Target, an inhibitor I9 domain-containing protein from Saccharomycetales: MAGKSFIVTLKESAPDAQVAQFKRSINELGGAITHEFSLIKGYTVKLPEELHINKLKEGFNPIIANVEEDKEVHTQN

Starting antibody Fv: VH: QITLKESGPTLVKPTQTLTLTCTFSGFSLVVPVLAISWIRQPPGKALEWLASIDGEDNKSYNPSLKSRLTVTKDTSKNQVVLTMTNMDPVDTATYYCARELFKELDYWGQGTLVTVSS VL: DIQMTQSPSSLSTSVGDRVTITCRASQDVSNKLAWYQQKPGKAPKLLIYDAAILRSGVASRFSGSGSGTDFTFTISSLQPEDVATYFCQQDYSRPFTFGQGTKLEIK

Modelled complex:
Amino acid sequence: MAGKSFIVTLKESAPDAQVAQFKRSINELGGAITHEFSLIKGYTVKLPEELHINKLKEGFNPIIANVEEDKEVHTQN
Amino acid sequence: QITLKESGPTLVKPTQTLTLTCTFSGFSLVVPVLAISWIRQPPGKALEWLASIDGEDNKSYNPSLKSRLTVTKDTSKNQVVLTMTNMDPVDTATYYCARELFKELDYWGQGTLVTVSS
Amino acid sequence: DIQMTQSPSSLSTSVGDRVTITCRASQDVSNKLAWYQQKPGKAPKLLIYDAAILRSGVASRFSGSGSGTDFTFTISSLQPEDVATYFCQQDYSRPFTFGQGTKLEIK
């Protein structure tokens, strides 16, 4: 079963050490950062199925600004 | 493919020190959202949490047993070691190590029965 | 320490019946309550976390509800493979504490 992807935006005020910890934690939990935005602290994150996005939001709440599901564009009909 | 396994002596004498090793695979203990907990279960009784160590070497201990417990890790070997001093027959239990993810005990080892007897 | 009190201590019922087990915390634990299944000679298996969230791969007949101090675990239709001891655990604060368990049997 494939996991889902999310766009996670961290607060601009997030300390660099906590941003690094966030990225490392994604990898250690079996996820992947598949895209990193160049001018903001934003990441496309693929999570394994067993890791619910809400646990991630709760665990990193102090530094998360926004989370959206990253759905592949198919149609807008 | 996440596994944990406890190893160590199955019989110790009263007053001896127990040393148990948790060997795990399928993850690395290098971030603070992951930890290894030690939990014991006396025969027919409730589970009792003993200690935890996370990926940044932060440790916590059950206050009722803190003077007897030490937990350490060797990240390069994927091992966590529990030491419990001054063993007594009431400490006879199955000892488990388990993975904590955001404080949730999501994967457990099979457990090892430790009998404390003369 | 936060005391966890489970009820009932044992339960004998029939395949297909609805099973309900309750757990009470001695103080507010928010939604930080987990439910485990333990079969004889085996390690506990996490079924439900954060009071009501079913772990991936766990059968949909299992569910949980509650917050604060009162929590309920339900099996909607008991199956033969559900014979086990079930217990709750709070992970709101350390030390983590566990209920004494409910032994579930088929009569």

The site is largely helical, spanning target residues Gln21 to Leu29 and Glu49 to Phe60. It mixes nonpolar side chains such as Leu29 and Leu51 with charged ones such as Glu28, Lys55 and Glu58. Binder residues are marked HC (heavy chain) or LC (light chain), unmarked residues belong to the target, and numbering is sequential along each chain. All structures and binding outcomes here are computer predictions, not measurements.

Problem. HC Phe102 rests against Leu29, Lys55, Leu56, Gly59 and Phe60, and LC Tyr49 against Lys55. What does HC Phe102→Arg + LC Tyr49→Leu do?

Solution. It is predicted to destabilize the complex greatly, so the starting sequence remains the working design. No reliable binding geometry emerges. A charge probably suits this largely nonpolar patch poorly, although the two replacements are not separated here.

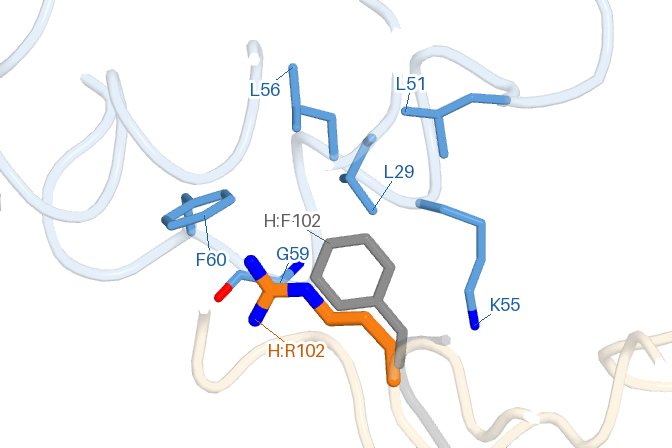
HC Phe102→Arg overlaid on the earlier pose near Leu29, Lys55 and Phe60, with the old side chain gray, the new one orange and target residues blue. The close-ups each come from a single predicted structure, whose polar contacts are dashed; the text goes by what most predictions agree on, which may be fewer bonds.

Problem. In CDR-H1, HC Val33 touches Leu29 and Phe60, and HC Leu34 touches Leu29. How does HC Val33→His + HC Leu34→Tyr fare?

Solution. Predicted binding is sharply reduced. The variant cannot be placed with confidence, perhaps because larger, more polar rings fit badly around Leu29.

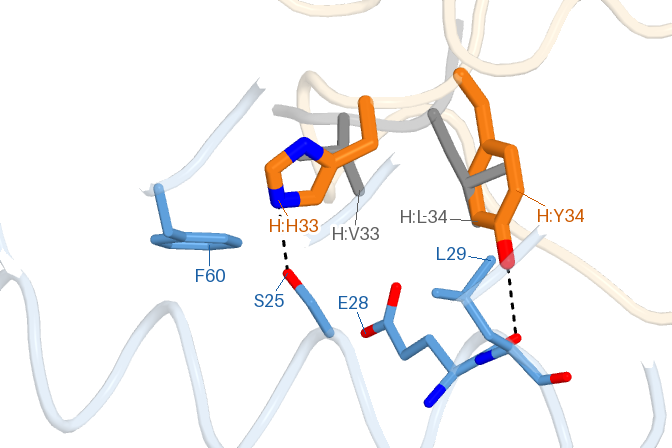
HC Val33→His + HC Leu34→Tyr beside Ser25, Glu28, Leu29 and Phe60.

Problem. HC Glu104 in CDR-H3 forms a salt bridge with Lys55, which framework residue LC Tyr49 also touches. What follows from HC Glu104→Val + LC Tyr49→Leu?

Solution. The pair is computed to be favorable and enters the working design. HC Val104 lies against Lys55, and LC Leu49 meets Leu51. HC Leu101 gains His52 and Lys55, and HC Ser28 gains a backbone hydrogen bond to Glu28, while HC Phe102 loses Leu56 and Phe60. Since LC Asp50 already pairs with Lys55, covering the lysine's hydrocarbon stem may be worth more than a second acid. Neither replacement can be credited alone.

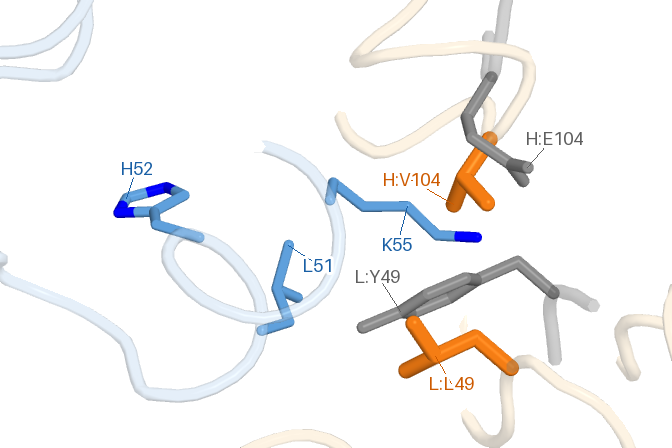
HC Glu104→Val + LC Tyr49→Leu with Leu51, His52 and Lys55.

Problem. HC Ser28 now has its backbone hydrogen bond to Glu28, and HC Pro32 touches Gln21. What is expected of HC Ser28→Pro + HC Pro32→Gly?

Solution. This variant is far inferior by the score and has no dependable pose. Proline restricts the backbone and glycine loosens it, so together they may reshape CDR-H1.

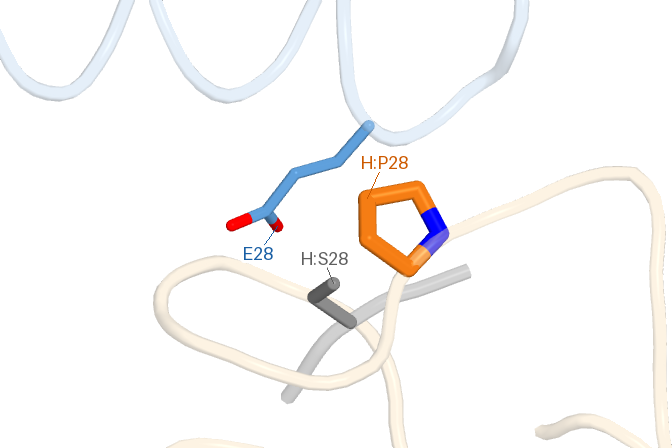
HC Ser28→Pro next to Glu28.

Problem. With HC Ser28 bonded to Glu28 and HC Val33 against Phe60, what does HC Ser28→Arg + HC Val33→His bring?

Solution. It is predicted to be very harmful. HC Arg28 touches Glu28 and bonds to it backbone to backbone, while HC His33 keeps Phe60 and hydrogen-bonds to Ser25. Contacts appear elsewhere with Pro48 and Leu29, but HC Val31 loses Ser25, and HC Pro32 and HC Glu56 both lose Gln21. The loop may shift to a poorer fit despite its new bonds.

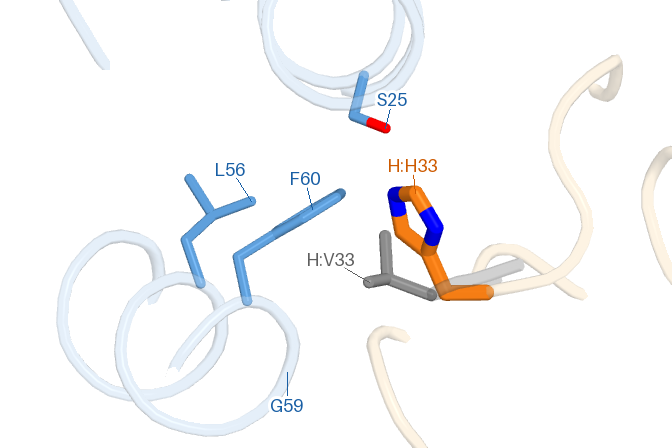
HC Val33→His among Ser25, Leu56, Gly59 and Phe60.

Problem. HC Val33 contacts Phe60, while LC Arg55 in CDR-L2 forms a salt bridge with Glu49 and touches Leu51. How does HC Val33→Lys + LC Arg55→Leu compare?

Solution. Predicted binding falls steeply, and the bound arrangement is uncertain. Putting a charge beside Phe60 and removing the partner of Glu49 could each contribute.

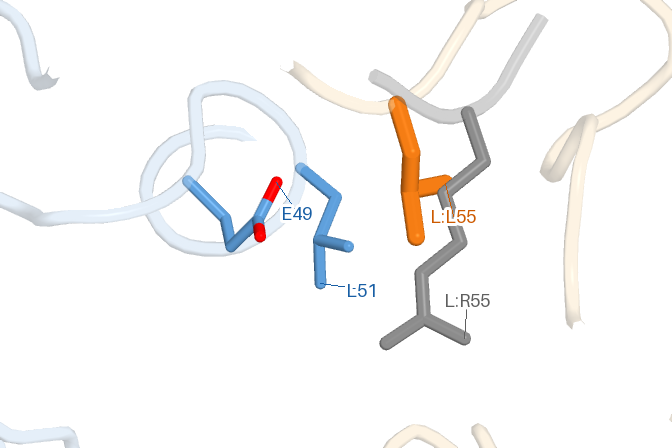
LC Arg55→Leu with Glu49 and Leu51.

Problem. HC Val31 sits against Arg24, Ser25 and Glu28, whereas LC Phe96 in CDR-L3 has no lasting target contact. What about HC Val31→Thr + LC Phe96→Trp?

Solution. The pair is computed to be strongly unfavorable. HC Thr31 hydrogen-bonds to Ser25 and Glu28, but HC Ser28 loses its bond, and HC Phe102 trades Glu58 for Leu56 and Phe60. These contacts do not clearly explain the drop. Burying a hydroxyl may be costly, or tryptophan may disturb the antibody's own packing.

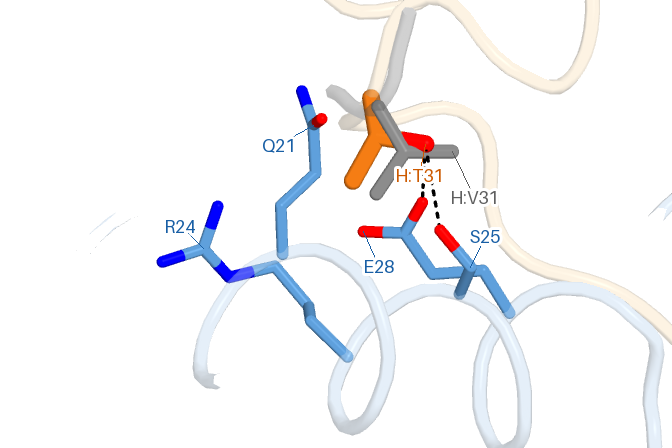
HC Val31→Thr facing Gln21, Arg24, Ser25 and Glu28.

Problem. HC Leu101 in CDR-H3 reaches Leu29, His52 and Lys55. What happens with HC Leu101→Val?

Solution. Predicted binding is essentially unchanged, and the working design keeps leucine. Valine reaches the same residues, suggesting that a shorter nonpolar side chain suffices. Elsewhere, HC Val33 loses Phe60 and HC Asp106 comes near the like-charged Glu49.

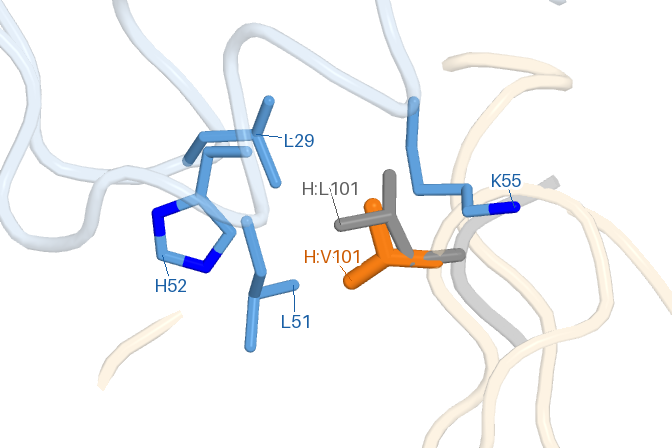
HC Leu101→Val amid Leu29, Leu51, His52 and Lys55.

Problem. HC Val31 touches Arg24, Ser25 and Glu28, and LC Asp50 pairs with Lys55 while lying near Glu58. What results from HC Val31→Ile + LC Asp50→Glu?

Solution. The variant is inferior by the score. Both new residues keep the old partners, but the HC Ser28 bond to Glu28 disappears. An extra carbon at either position may nudge the interface out of register.

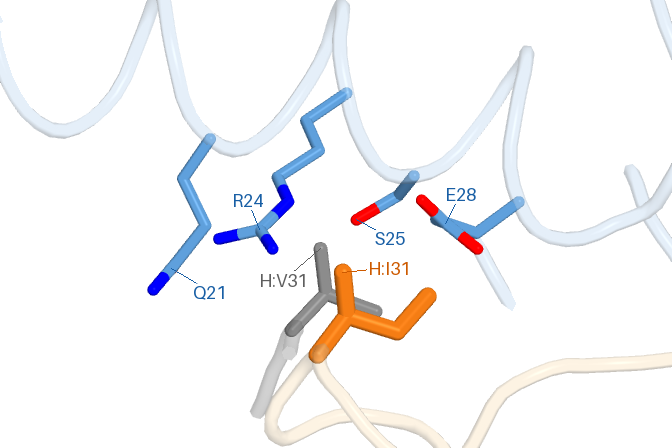
HC Val31→Ile beside Arg24, Ser25 and Glu28.

Problem. HC Val31 has those same neighbors, and LC Ser56 only grazes Glu49. How does HC Val31→Ser + LC Ser56→Tyr turn out?

Solution. It is predicted to destabilize the complex severely, leaving no trustworthy pose. Serine may give up the valine's nonpolar packing, and tyrosine may crowd the interface edge.

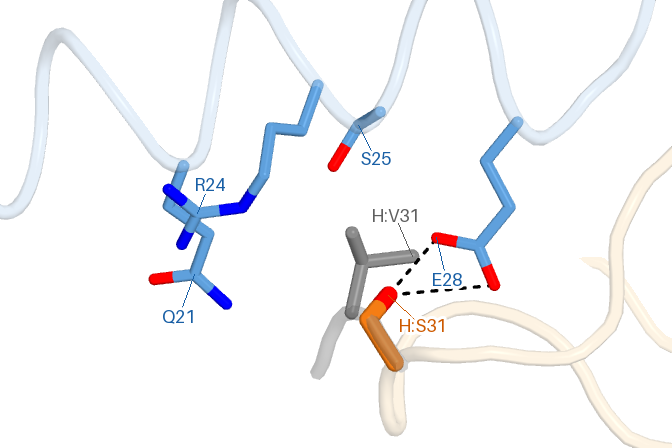
HC Val31→Ser near Arg24, Ser25 and Glu28.

Problem. HC Phe27 brushes Glu28, while HC Val31 lies on Arg24, Ser25 and Glu28. What is the effect of HC Phe27→Tyr + HC Val31→Leu?

Solution. Predicted binding is greatly reduced, and no convincing placement is found. Leucine may not fit the valine's space, or the added hydroxyl may unsettle the loop.

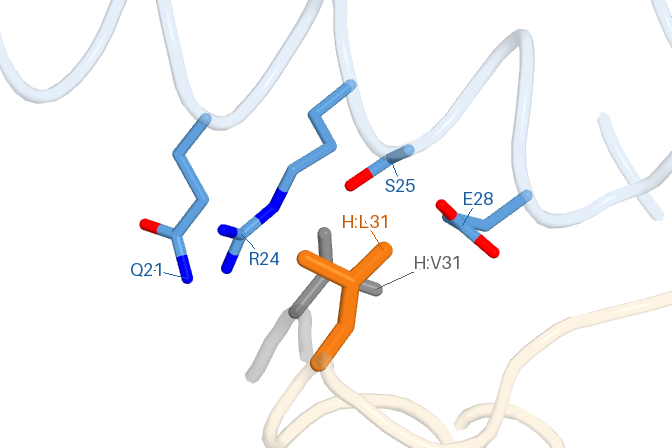
HC Val31→Leu with Arg24, Ser25 and Glu28.

Problem. LC Leu49 touches Leu51. What does LC Leu49→Pro do on its own?

Solution. This replacement is predicted to be helpful and joins the working design. Proline still meets Leu51, and HC Val33 gains Gly59. The compact ring may let the partners settle differently, though the contacts offer little explanation.

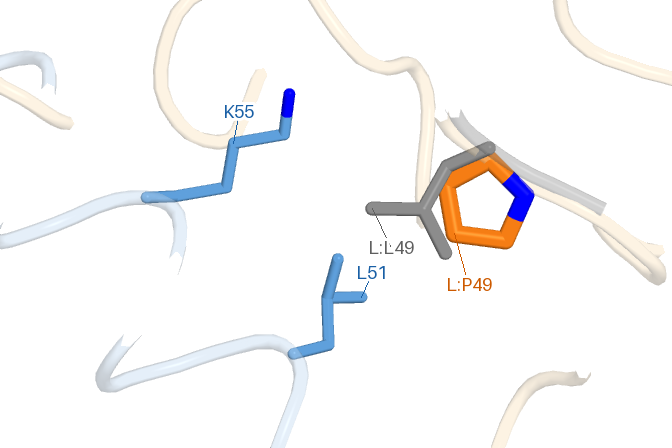
LC Leu49→Pro beside Leu51 and Lys55.

Problem. HC Phe27 makes only marginal contact with Glu28, as does HC Arg99 with Leu29 and His52. How does HC Phe27→Asp + HC Arg99→Ala fare?

Solution. It is computed to be highly unfavorable, with no well-defined complex. These residues may support the shapes of CDR-H1 and CDR-H3, a role that target contacts would not reveal.

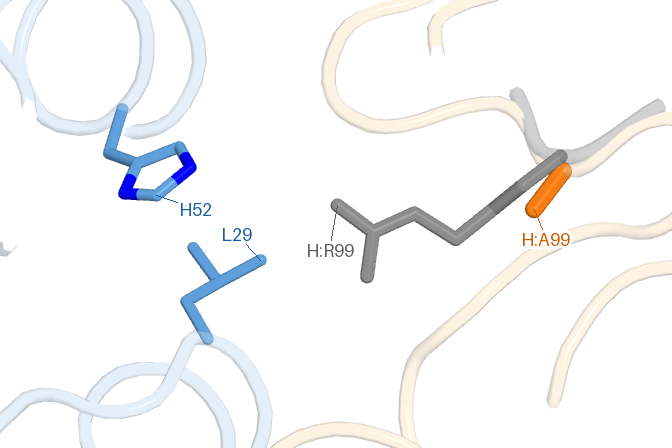
HC Arg99→Ala overlaid on the earlier pose near Leu29 and His52.

Problem. HC Asp106 in CDR-H3 just reaches Leu51, on which LC Pro49 rests. What comes of HC Asp106→Glu + LC Pro49→Tyr?

Solution. The pair is predicted to stabilize the complex and is carried forward. HC Glu106 lies against Leu51 and hydrogen-bonds to His52, despite nearing the like-charged Glu49. The restored LC Tyr49 touches Leu51 and hydrogen-bonds to Asn54, while HC Val33 loses Gly59. Longer reach plausibly allows both new bonds, but each replacement's share is unknown.

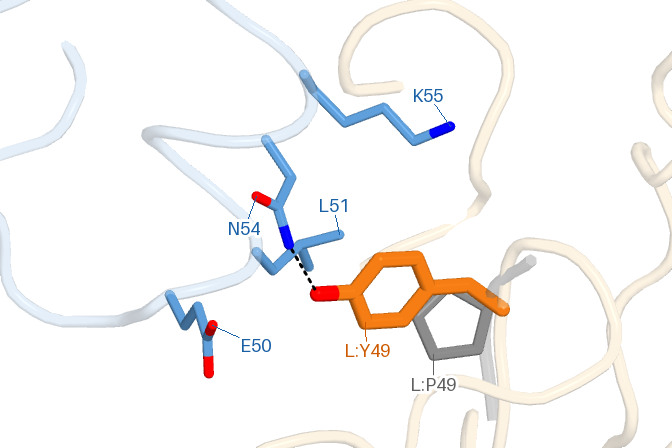
LC Pro49→Tyr with Glu50, Leu51, Asn54 and Lys55.

Problem. HC Val31 still meets Arg24, Ser25 and Glu28, and HC Lys103 has no persistent target partner. What does HC Val31→Thr + HC Lys103→Asn give?

Solution. Predicted binding is reduced, so the working design stands. HC Thr31 hydrogen-bonds to Glu28 but leaves Arg24 and Ser25, and HC Asn103 finds no steady partner. Neighboring CDR-H1 residues gain contacts, yet HC Ser28 loses Glu28, HC Glu56 loses Gln21 and HC Phe102 loses Glu58. The hydroxyl may draw the loop out of position, although the asparagine could also matter.

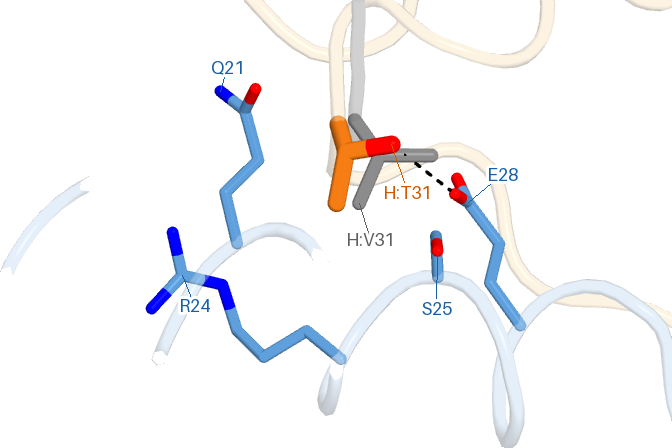
HC Val31→Thr near Gln21, Arg24, Ser25 and Glu28.

Problem. LC Tyr49 engages Leu51 and Asn54, and LC Arg55 forms a salt bridge with Glu49. What is expected of LC Tyr49→Lys + LC Arg55→His?

Solution. By the score it is far inferior, and it is not kept. Its pose is unresolved. Lysine probably cannot replace the ring's packing, and the shorter, mostly neutral histidine is a poor substitute in a salt bridge.

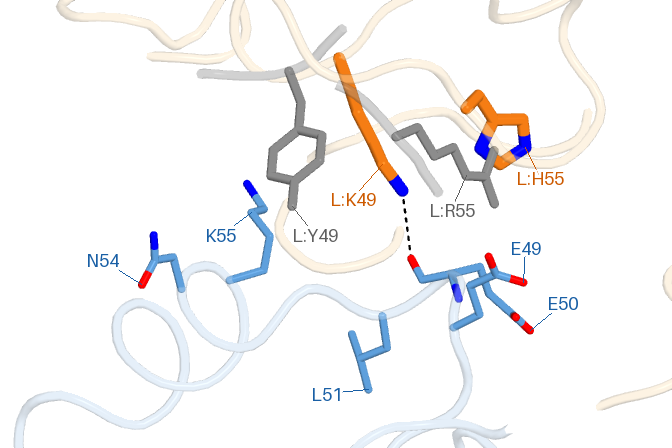
LC Tyr49→Lys + LC Arg55→His with Glu49, Leu51 and Asn54.

The best design overall is: VH: QITLKESGPTLVKPTQTLTLTCTFSGFSLVVPVLAISWIRQPPGKALEWLASIDGEDNKSYNPSLKSRLTVTKDTSKNQVVLTMTNMDPVDTATYYCARELFKVLEYWGQGTLVTVSS VL: DIQMTQSPSSLSTSVGDRVTITCRASQDVSNKLAWYQQKPGKAPKLLIYDAAILRSGVASRFSGSGSGTDFTFTISSLQPEDVATYFCQQDYSRPFTFGQGTKLEIK

Its predicted binding is far better than at the start, and its interface is modelled with confidence. Because LC position 49 returns to tyrosine, the net change is HC Glu104→Val + HC Asp106→Glu.

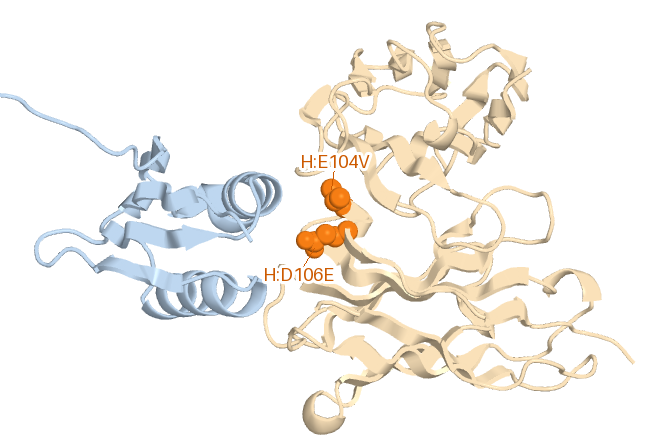
The final complex, with the target pale blue, the binder pale orange and side chains that differ from the start as orange spheres.

Against this target, the predictions favor a nonpolar CDR-H3 center: leucine or valine at HC 101 against Leu29, His52 and Lys55, HC Phe102 over Lys55, Glu58 and Gly59, and HC Val104 along Lys55. Around it they favor polar partners, with HC Glu106 for His52, HC Glu56 for Gln21, LC Tyr49 for Asn54, and LC Lys32, LC Asp50 and LC Arg55 for Glu58, Lys55 and Glu49 respectively. LC position 49 accepts several side chains that cover Leu51.

They also favor leaving CDR-H1 intact, with the small, nonpolar HC Val31 against Arg24, Ser25 and Glu28. Every variant altering that loop is computed to be worse, though each carries a second replacement. With the same caution, the predictions argue against charges at HC 33 or HC 102, against removing LC Arg55, and against trading established packing for extra hydrogen bonds.